Engineer: The site on this KTSC domain-containing protein centres on a helical phenylalanine, which the starting nanobody surrounds with hydrophobic side chains.

The target is: MFFIPAARNTIKSSSVEQLEISPATNQALVTYKGGNQYLYSNIDEDAMFDVIFYNVKSFGKWVNDNCKTAGVACFPIAA

The starting nanobody is: QVQLAETGGGLVQPGGARTLSCAASESITSFLLSGWYRQAPGKPRELVAEIRRNGRTRYGDSLKGRFTISRDNAANTVNLQMNNLAPEDTALYYCNAYVVEGRNLVEYWGQGTQVTVSS

Backbone model:
């Protein structure tokens, strides 16, 4: 399983330190400020495409809109 | 690895049509994103059309529905149908593709094919 970094520009993110995407498995690996890390599964393919190839306004907003929705499973990653 | 080869360019009269094809050395079903770009002399390269792995398409703003991108899995080509061509469509047309290789998103480009719309 391979994760690639999401696209990043100069837009600030207040809650997400790192966002990585697995297009092969429709998963996002999110590292929050403070060090907690979560794996989100069953992400919408177009949402992942947008964060890989297009500059989103905020990684935090993208996560809230696309990972914290019904049908998306969330698994904490042990530190 | 991935090699891309464009064909179908040439001289076209205004109002004419042309289909460009991008042949790939690897299965196009492995491409996360593929597309066509163009560059006229003295201008930046611009998006013409792109197609996602899931088949969703996006087009450059200035094309006004005259161009259609498609894939032909049997021929292993990414195709651009261009209609109602005008002199401003004169450019070098490139195909590209994005493939995940290990932990990397790798972009490949073809060498380009010239389309010239003469008056």
């Amino acid at each position: 399983m391979f994760f690639i970094p999401a696209a990043r520009n100069t837009i600030k993110s207040s809650s997400v330190e790192q966002l990585e995407i697995s297009p092969a498995t429709n998963q996002a690996l999110v590292t929050y400020k403070g060090g907690n890390q979560y794996l989100y599964s069953n992400i919408d393919e177009d949402a992942m495409f947008d964060v890989i190839f297009y500059n989103v306004k905020s990684f935090g907003k993208w996560v809230n809109d696309n990972c914290k929705t019904a049908g998306v499973a969330c698994f904490p990653i042990a530190a | 690895q991935v090699q891309l080869a464009e064909t179908g360019g040439g001289l076209v009269q205004p109002g004419g049509a042309r289909t460009l094809s991008c042949a790939a050395s690897e299965s196009i079903t492995s491409f996360l994103l593929s597309g066509w770009y163009r560059q006229a002399p003295g201008k930046p390269r611009e998006l013409v059309a792109e197609i996602r792995r899931n088949g969703r398409t996006r087009y450059g703003d200035s094309l006004k529905g005259r161009f259609t991108i498609s894939r032909d899995n049997a021929a292993n080509t990414v195709n651009l149908q261009m209609n109602n061509l005008a002199p401003e469509d004169t450019a070098l047309y490139y195909c590209n593709a994005y493939v995940v290789e290990g932990r990397n998103l790798v972009e490949y480009w073809g060498q380009g094919t010239q389309v010239t719309v003469s008056s």

What else makes up the site?

Analyst: Numbering each chain sequentially, that residue is the target's F53. Its helical neighbours include hydrophobic F49 and I52 and acidic E45, D46 and D50, while loops supply F2, I4, P23, A24 and Y54. All structures and changes in binding here are computed, not measured.

Engineer: What does R52F do in the binder's CDR2?

Analyst: The arginine forms salt bridges with target D46 and D50 and rests against F49. With phenylalanine, predicted affinity is much higher, and this mutant becomes the baseline. The ring meets target F49, F53 and Y54, while binder R56 picks up the bridge to D50. This position probably suits an aromatic because a neighbour can serve the acids.

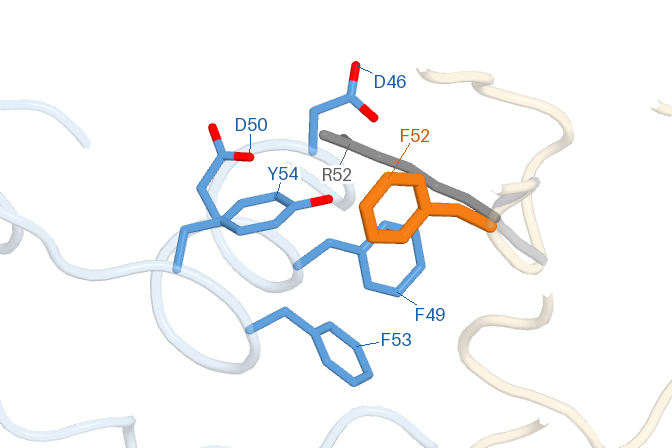
R52F beside target D46, F49, D50, F53 and Y54, with the old side chain gray, the new one orange and target residues blue. In every panel, a dashed line is a polar contact in that particular model; only those that persist from model to model count as bonds in the text.

Engineer: And L33K+R58E?

Analyst: Binder L33 in CDR1 lies against target F53, and R58 in CDR2 contacts and hydrogen-bonds to target Y54. The pair is predicted to be beneficial and is carried forward. The lysine still meets F53, presumably through its hydrocarbon stem, while the glutamate only grazes Y54. These contacts don't explain the gain, and neither substitution is isolated.

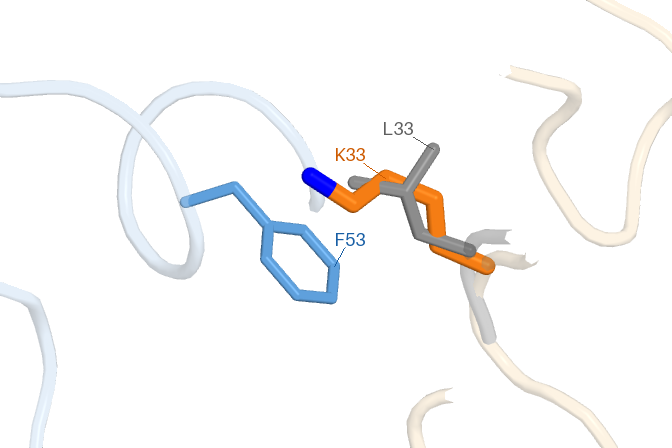
L33K beside target F53.

Engineer: What about L32P+R53Q+V100L+R103S?

Analyst: Binder L32 nestles among target P23, F49, I52 and F53. Binder R53 bonds to the backbone of P23 and pairs with E45; in CDR3, V100 touches target I4 and R103 touches F2. Predicted affinity is much lower, with no reliable placement of the binder. Proline may distort CDR1, though any of the four could contribute.

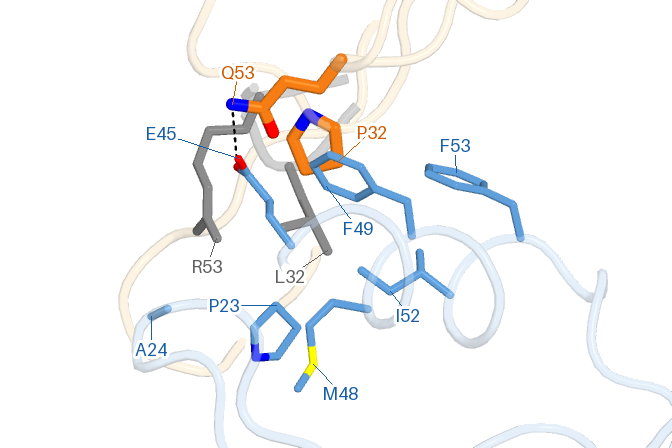
L32P and R53Q with target P23, E45, F49, I52 and F53.

Engineer: How does F52L+N54R+Y98H+R103Y fare?

Analyst: Binder F52 spans the target's aromatic cluster, N54 hydrogen-bonds to target D46 and touches F49, Y98 meets target F53, and R103 meets F2. The set is predicted to be strongly deleterious. Leucine reaches only F49, and the new arginine pairs with target D44, while binder R56 loses D46 and R53 loses its backbone bond. Histidine and tyrosine keep their predecessors' partners, so the disturbance may lie mainly in CDR2.

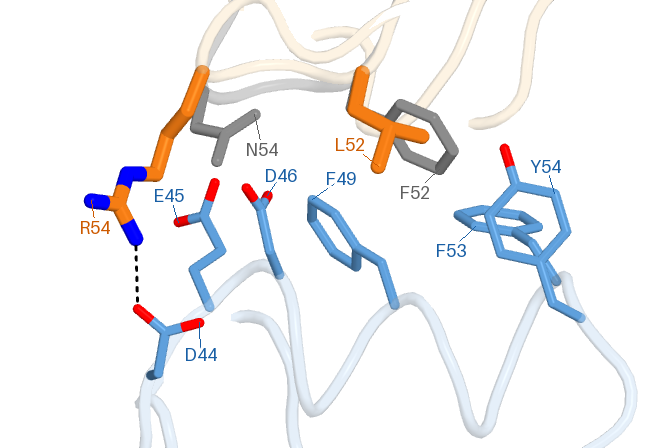
F52L and N54R with target D44, E45, D46, F49, F53 and Y54.

Engineer: What happens with N54F+L105W?

Analyst: Binder N54 supplies that hydrogen bond to target D46, and L105 in CDR3 sits against target I4 and F53. Predicted affinity is far lower, and the complex has no dependable arrangement. Phenylalanine cannot make the hydrogen bond, and either larger side chain might crowd the interface.

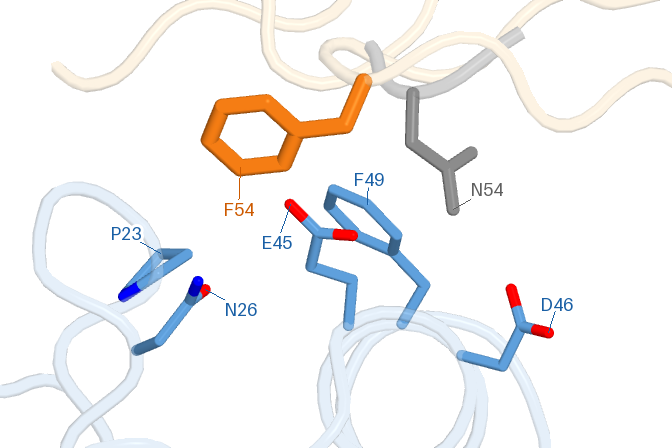
N54F near target E45, D46 and F49.

Engineer: And K33L+F52T+R53M+G102E?

Analyst: Binder K33 and F52 both contact target F53, the latter also F49 and Y54. Binder R53 holds target P23 and E45, and G102 brushes F2. This mutant is predicted to be highly deleterious, and its docking is uncertain. Replacing the ring with a small polar threonine is a plausible cause, though not a separable one.

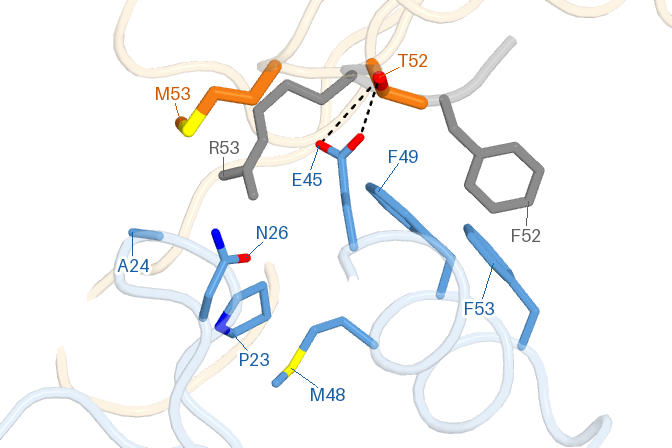
F52T and R53M with target P23, E45, F49 and F53.

Engineer: What does L105F do alone?

Analyst: The binder's leucine lies against target I4 and F53. Phenylalanine makes predicted affinity much lower. The ring keeps I4 but leaves F53 for target I21, P23 and I52, and binder L32 loses target F49. The extra bulk seems to unsettle neighbouring packing, so reaching more residues need not mean fitting better.

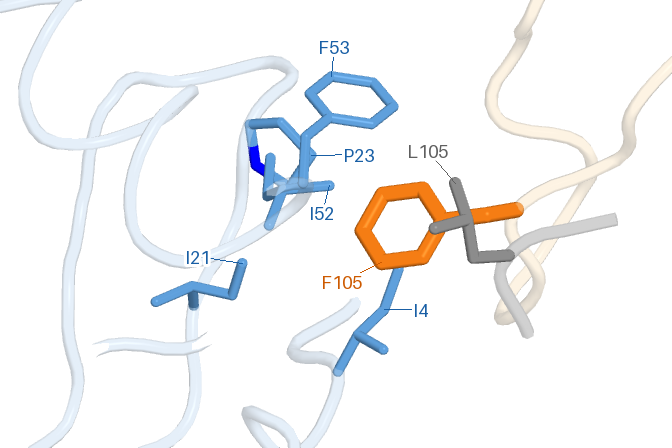
L105F among target I4, I21, P23, I52 and F53.

Engineer: How about E101R+R103T in CDR3?

Analyst: Binder E101 has no lasting target contact, and R103 leans on target F2. The pair is predicted to be neutral, so the baseline stays. The new arginine finds no steady partner, and threonine skims target F2, F3 and I4. Neither original charge appears essential, unless the two effects cancel.

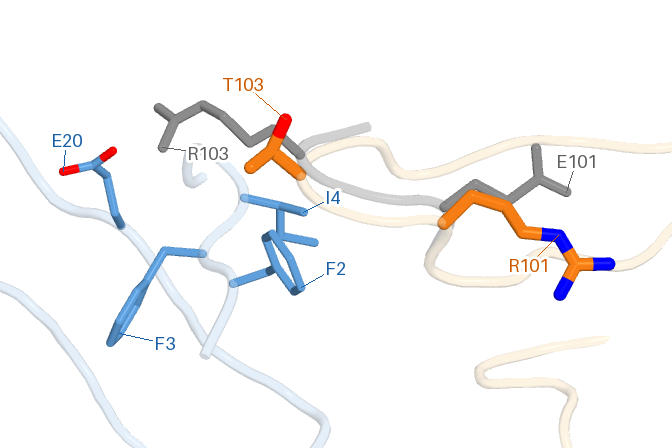
R103T and E101R with target F2, F3, I4 and E20.

Engineer: What comes of L32T+R56G+V100T+R103L?

Analyst: Binder L32 occupies the hydrophobic patch around target I52, R56 bridges D46 and D50, V100 touches I4, and R103 touches F2. Predicted affinity is far lower, and no trustworthy binding mode emerges. Glycine removes the salt bridges and the threonines bring hydroxyls to greasy surfaces, either of which could be costly.

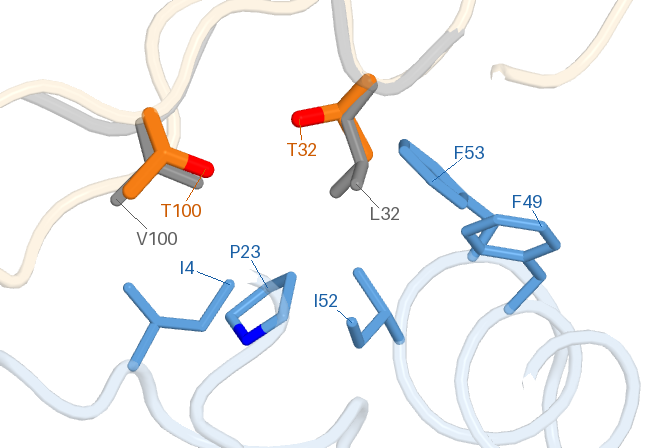
L32T and V100T, overlaid on the earlier design's pose, with target I4, P23, F49, I52 and F53.

Engineer: And I28V+R53K+G102P+R103T?

Analyst: Binder I28 in CDR1 has no steady contact, R53 holds target P23 and E45, G102 grazes F2, and R103 rests on it. Predicted affinity is higher, and all four enter the baseline.

Valine stays clear of the target, lysine only brushes F49, and proline and threonine lightly touch the target's N-terminus. Binder V100 now meets target F2 and A24, L105 trades I4 and F53 for F2, and L32 leaves P23. Proline may steady this new CDR3 arrangement, but no substitution can take sole credit.

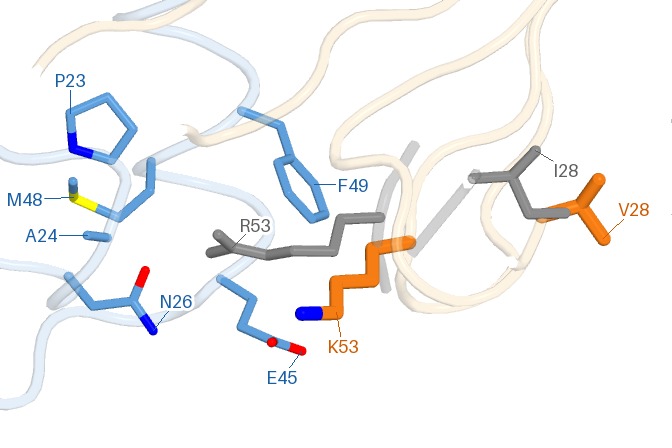
R53K and I28V with target P23, A24, E45 and F49.

Engineer: What about E50D+R56F+Y98F+V100M?

Analyst: Binder E50 hydrogen-bonds to target Y54, R56 bridges D46 and D50, Y98 meets F53, and V100 meets F2 and A24. The combination is predicted to be severely deleterious, leaving the binder's position unresolved. Phenylalanine cannot pair with the acids, and the shorter aspartate may not reach the tyrosine.

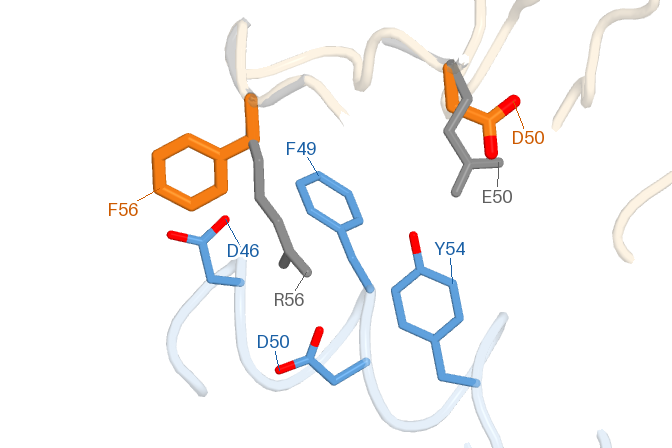
R56F and E50D, overlaid on the earlier design's pose, with target D46, F49, D50 and Y54.

Engineer: How does L32M+V100R+P102T+L105I turn out?

Analyst: Binder L32 contacts target F49 and F53, while V100, L105 and, faintly, P102 gather around target F2. Predicted affinity is much lower, without a credible docked structure. Arginine puts a long charged chain where a compact hydrophobe sits, one possible cause among four.

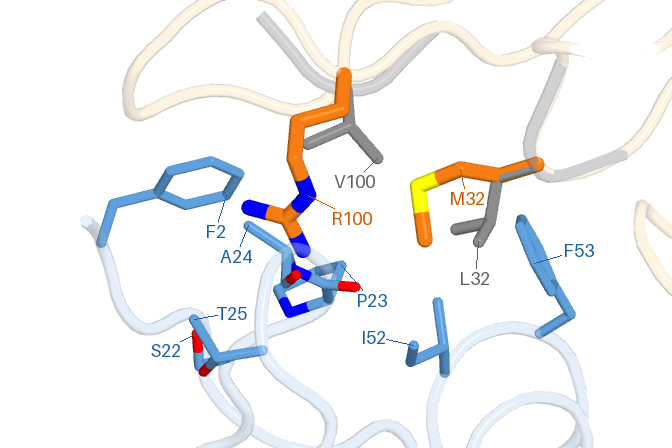
V100R and L32M, overlaid on the earlier design's pose, with target F2, P23, A24, I52 and F53.

Engineer: And F52L+R56Q?

Analyst: Binder F52 covers target F49, F53 and Y54, and R56 pairs with D46 and D50. Together the substitutions are predicted to be strongly deleterious. Leucine misses Y54, glutamine makes no salt bridge, and binder E50 loses its hydrogen bond to Y54. Binder K53 gains a bridge to target E45, apparently too little to offset the lost aromatic and ionic contacts.

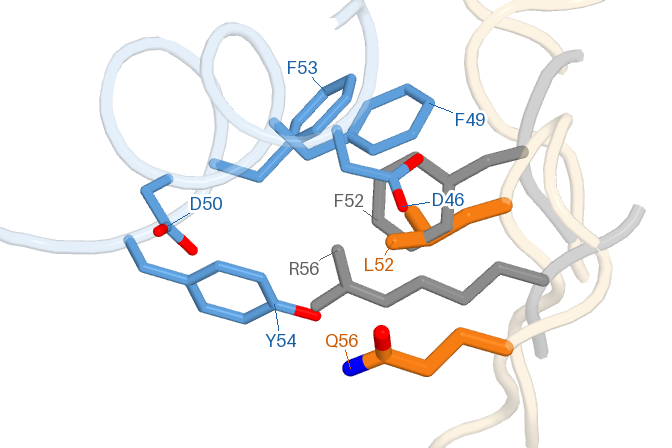
F52L and R56Q with target D46, F49, D50, F53 and Y54.

Engineer: What does E50Q+N54L+Y98R+P102Y give?

Analyst: Binder E50 and N54 hydrogen-bond to target Y54 and D46 respectively, Y98 lies on F53, and P102 skims M1 and F2. Predicted affinity is far lower, and the orientation is too uncertain to read contacts. Leucine beside an aspartate and the loss of the tyrosine ring are both suspects.

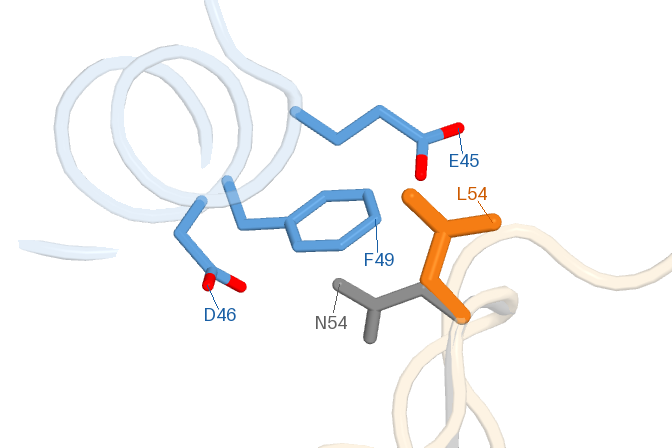
N54L, overlaid on the earlier design's pose, with target E45, D46 and F49.

Engineer: What about K33L+P102G, which restores two starting residues?

Analyst: Binder K33 rests on target F53, and P102 lightly touches M1 and F2. Predicted affinity is lower. Leucine keeps F53, but glycine has no steady contact, and binder V100 and L105 slip from target F2 back to I4. That fits proline shaping CDR3, although the lysine may matter too.

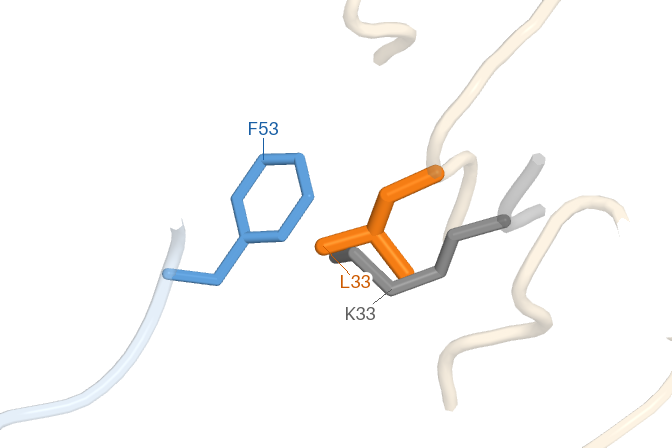
K33L beside target F53.

Engineer: And F52W+N54W?

Analyst: Binder F52 sits against the target's aromatic cluster, with N54 alongside at target D46 and F49. The tryptophans are predicted to be highly deleterious, and the binder finds no convincing seat. Two such large rings probably overfill the space, which leaves open how either would do alone.

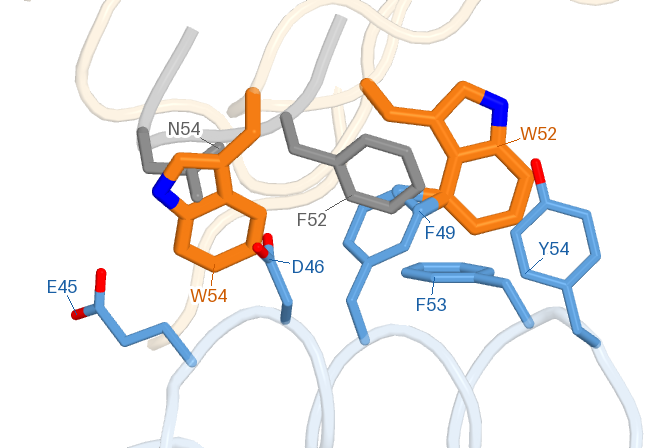
N54W and F52W with target E45, D46, F49, F53 and Y54.

Engineer: What does E101D do?

Analyst: In this baseline, binder E101 just brushes target F2. With aspartate, predicted affinity is much lower. It makes no steady contact, and binder V100 and L105 both lose F2, though P102 settles against it. Direct contacts hardly explain so large an effect, and arginine here is tolerated alongside R103T in an earlier baseline. The shorter side chain may alter the loop's shape.

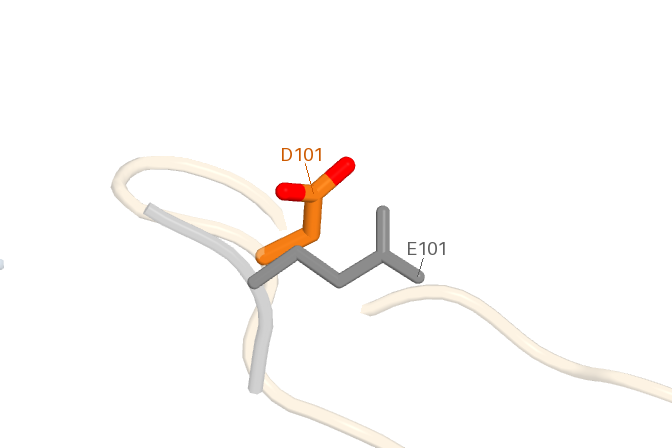
E101D, with the old binder overlaid on the new pose and no target residue near enough to draw.

Engineer: How about F52T+N104T?

Analyst: Binder F52 contacts target F49, F53 and Y54, whereas N104 in CDR3 only grazes F2. This pair is predicted to be severely deleterious, with no well-defined complex. Losing the ring is the likelier cause, given the asparagine's marginal contact, but a loop effect is possible.

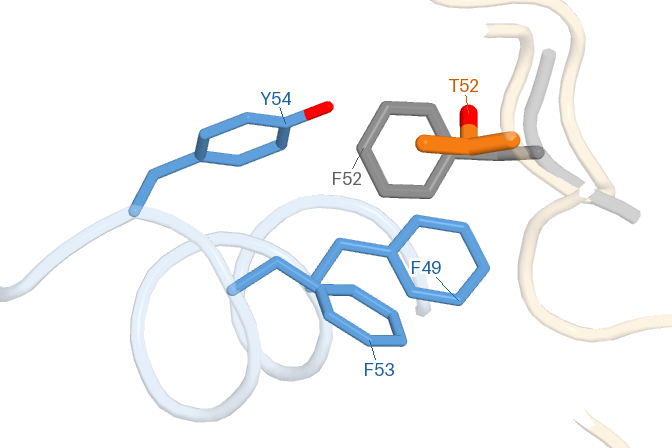
F52T beside target F49, F53 and Y54.

Engineer: And F52L+N54H+Y98R+P102H?

Analyst: Binder F52 and Y98 share target F53, N54 bonds to D46, and P102 skims the N-terminus. Predicted affinity is far lower. Binder H54 keeps the hydrogen bond and R98 still meets F53, but leucine misses target Y54. H102 only grazes target F2, and binder V100 and L105 lose it. Poorer aromatic coverage and a shifted CDR3 may both contribute.

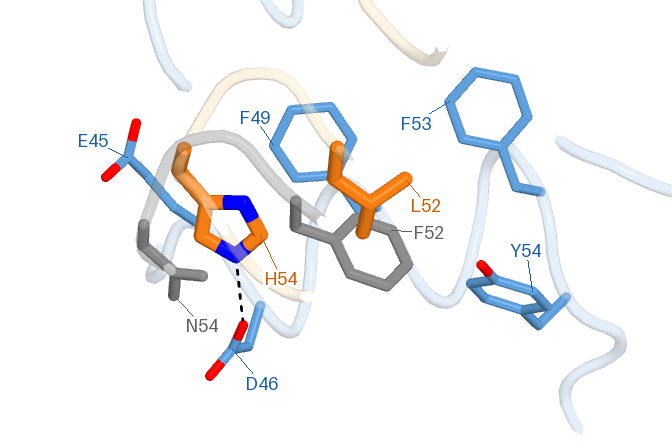
F52L and N54H with target E45, D46, F49, F53 and Y54.

Engineer: Which design comes out best overall?

Analyst: The one carrying I28V+L33K+R52F+R53K+R58E+G102P+R103T. Its predicted affinity is much higher than the starting nanobody's, and its interface is modelled with confidence.

Its sequence is: QVQLAETGGGLVQPGGARTLSCAASESVTSFLKSGWYRQAPGKPRELVAEIFKNGRTEYGDSLKGRFTISRDNAANTVNLQMNNLAPEDTALYYCNAYVVEPTNLVEYWGQGTQVTVSS

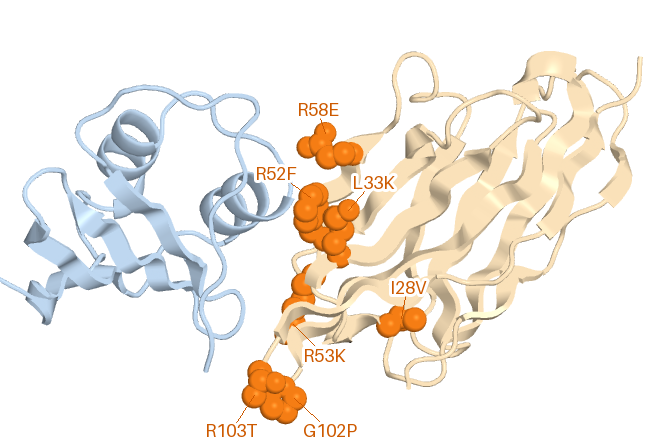
The whole final complex, with the target pale blue, the binder pale orange and side chains that differ from the start as orange spheres.

Engineer: So what does this target want from a binder?

Analyst: The predictions favor hydrophobic cover for its aromatic cluster, bordered by polar partners. The clearest preference is phenylalanine at binder position 52, against target F49, F53 and Y54, with binder L32, K33 and Y98 also enclosing F53. At the border, they favor binder R56 for target D46 and D50, a small hydrogen-bond donor like binder N54 for D46, and an acceptor like binder E50 for target Y54. In CDR3 they favor the aliphatic V100 and L105 against target F2, with P102 perhaps holding the loop.

They disfavor phenylalanine at binder position 105 and aspartate at 101, each tested alone. On evidence from combined substitutions only, they also argue against leucine or threonine at binder position 52, bulky rings at 54, and giving up the positive charge at 56.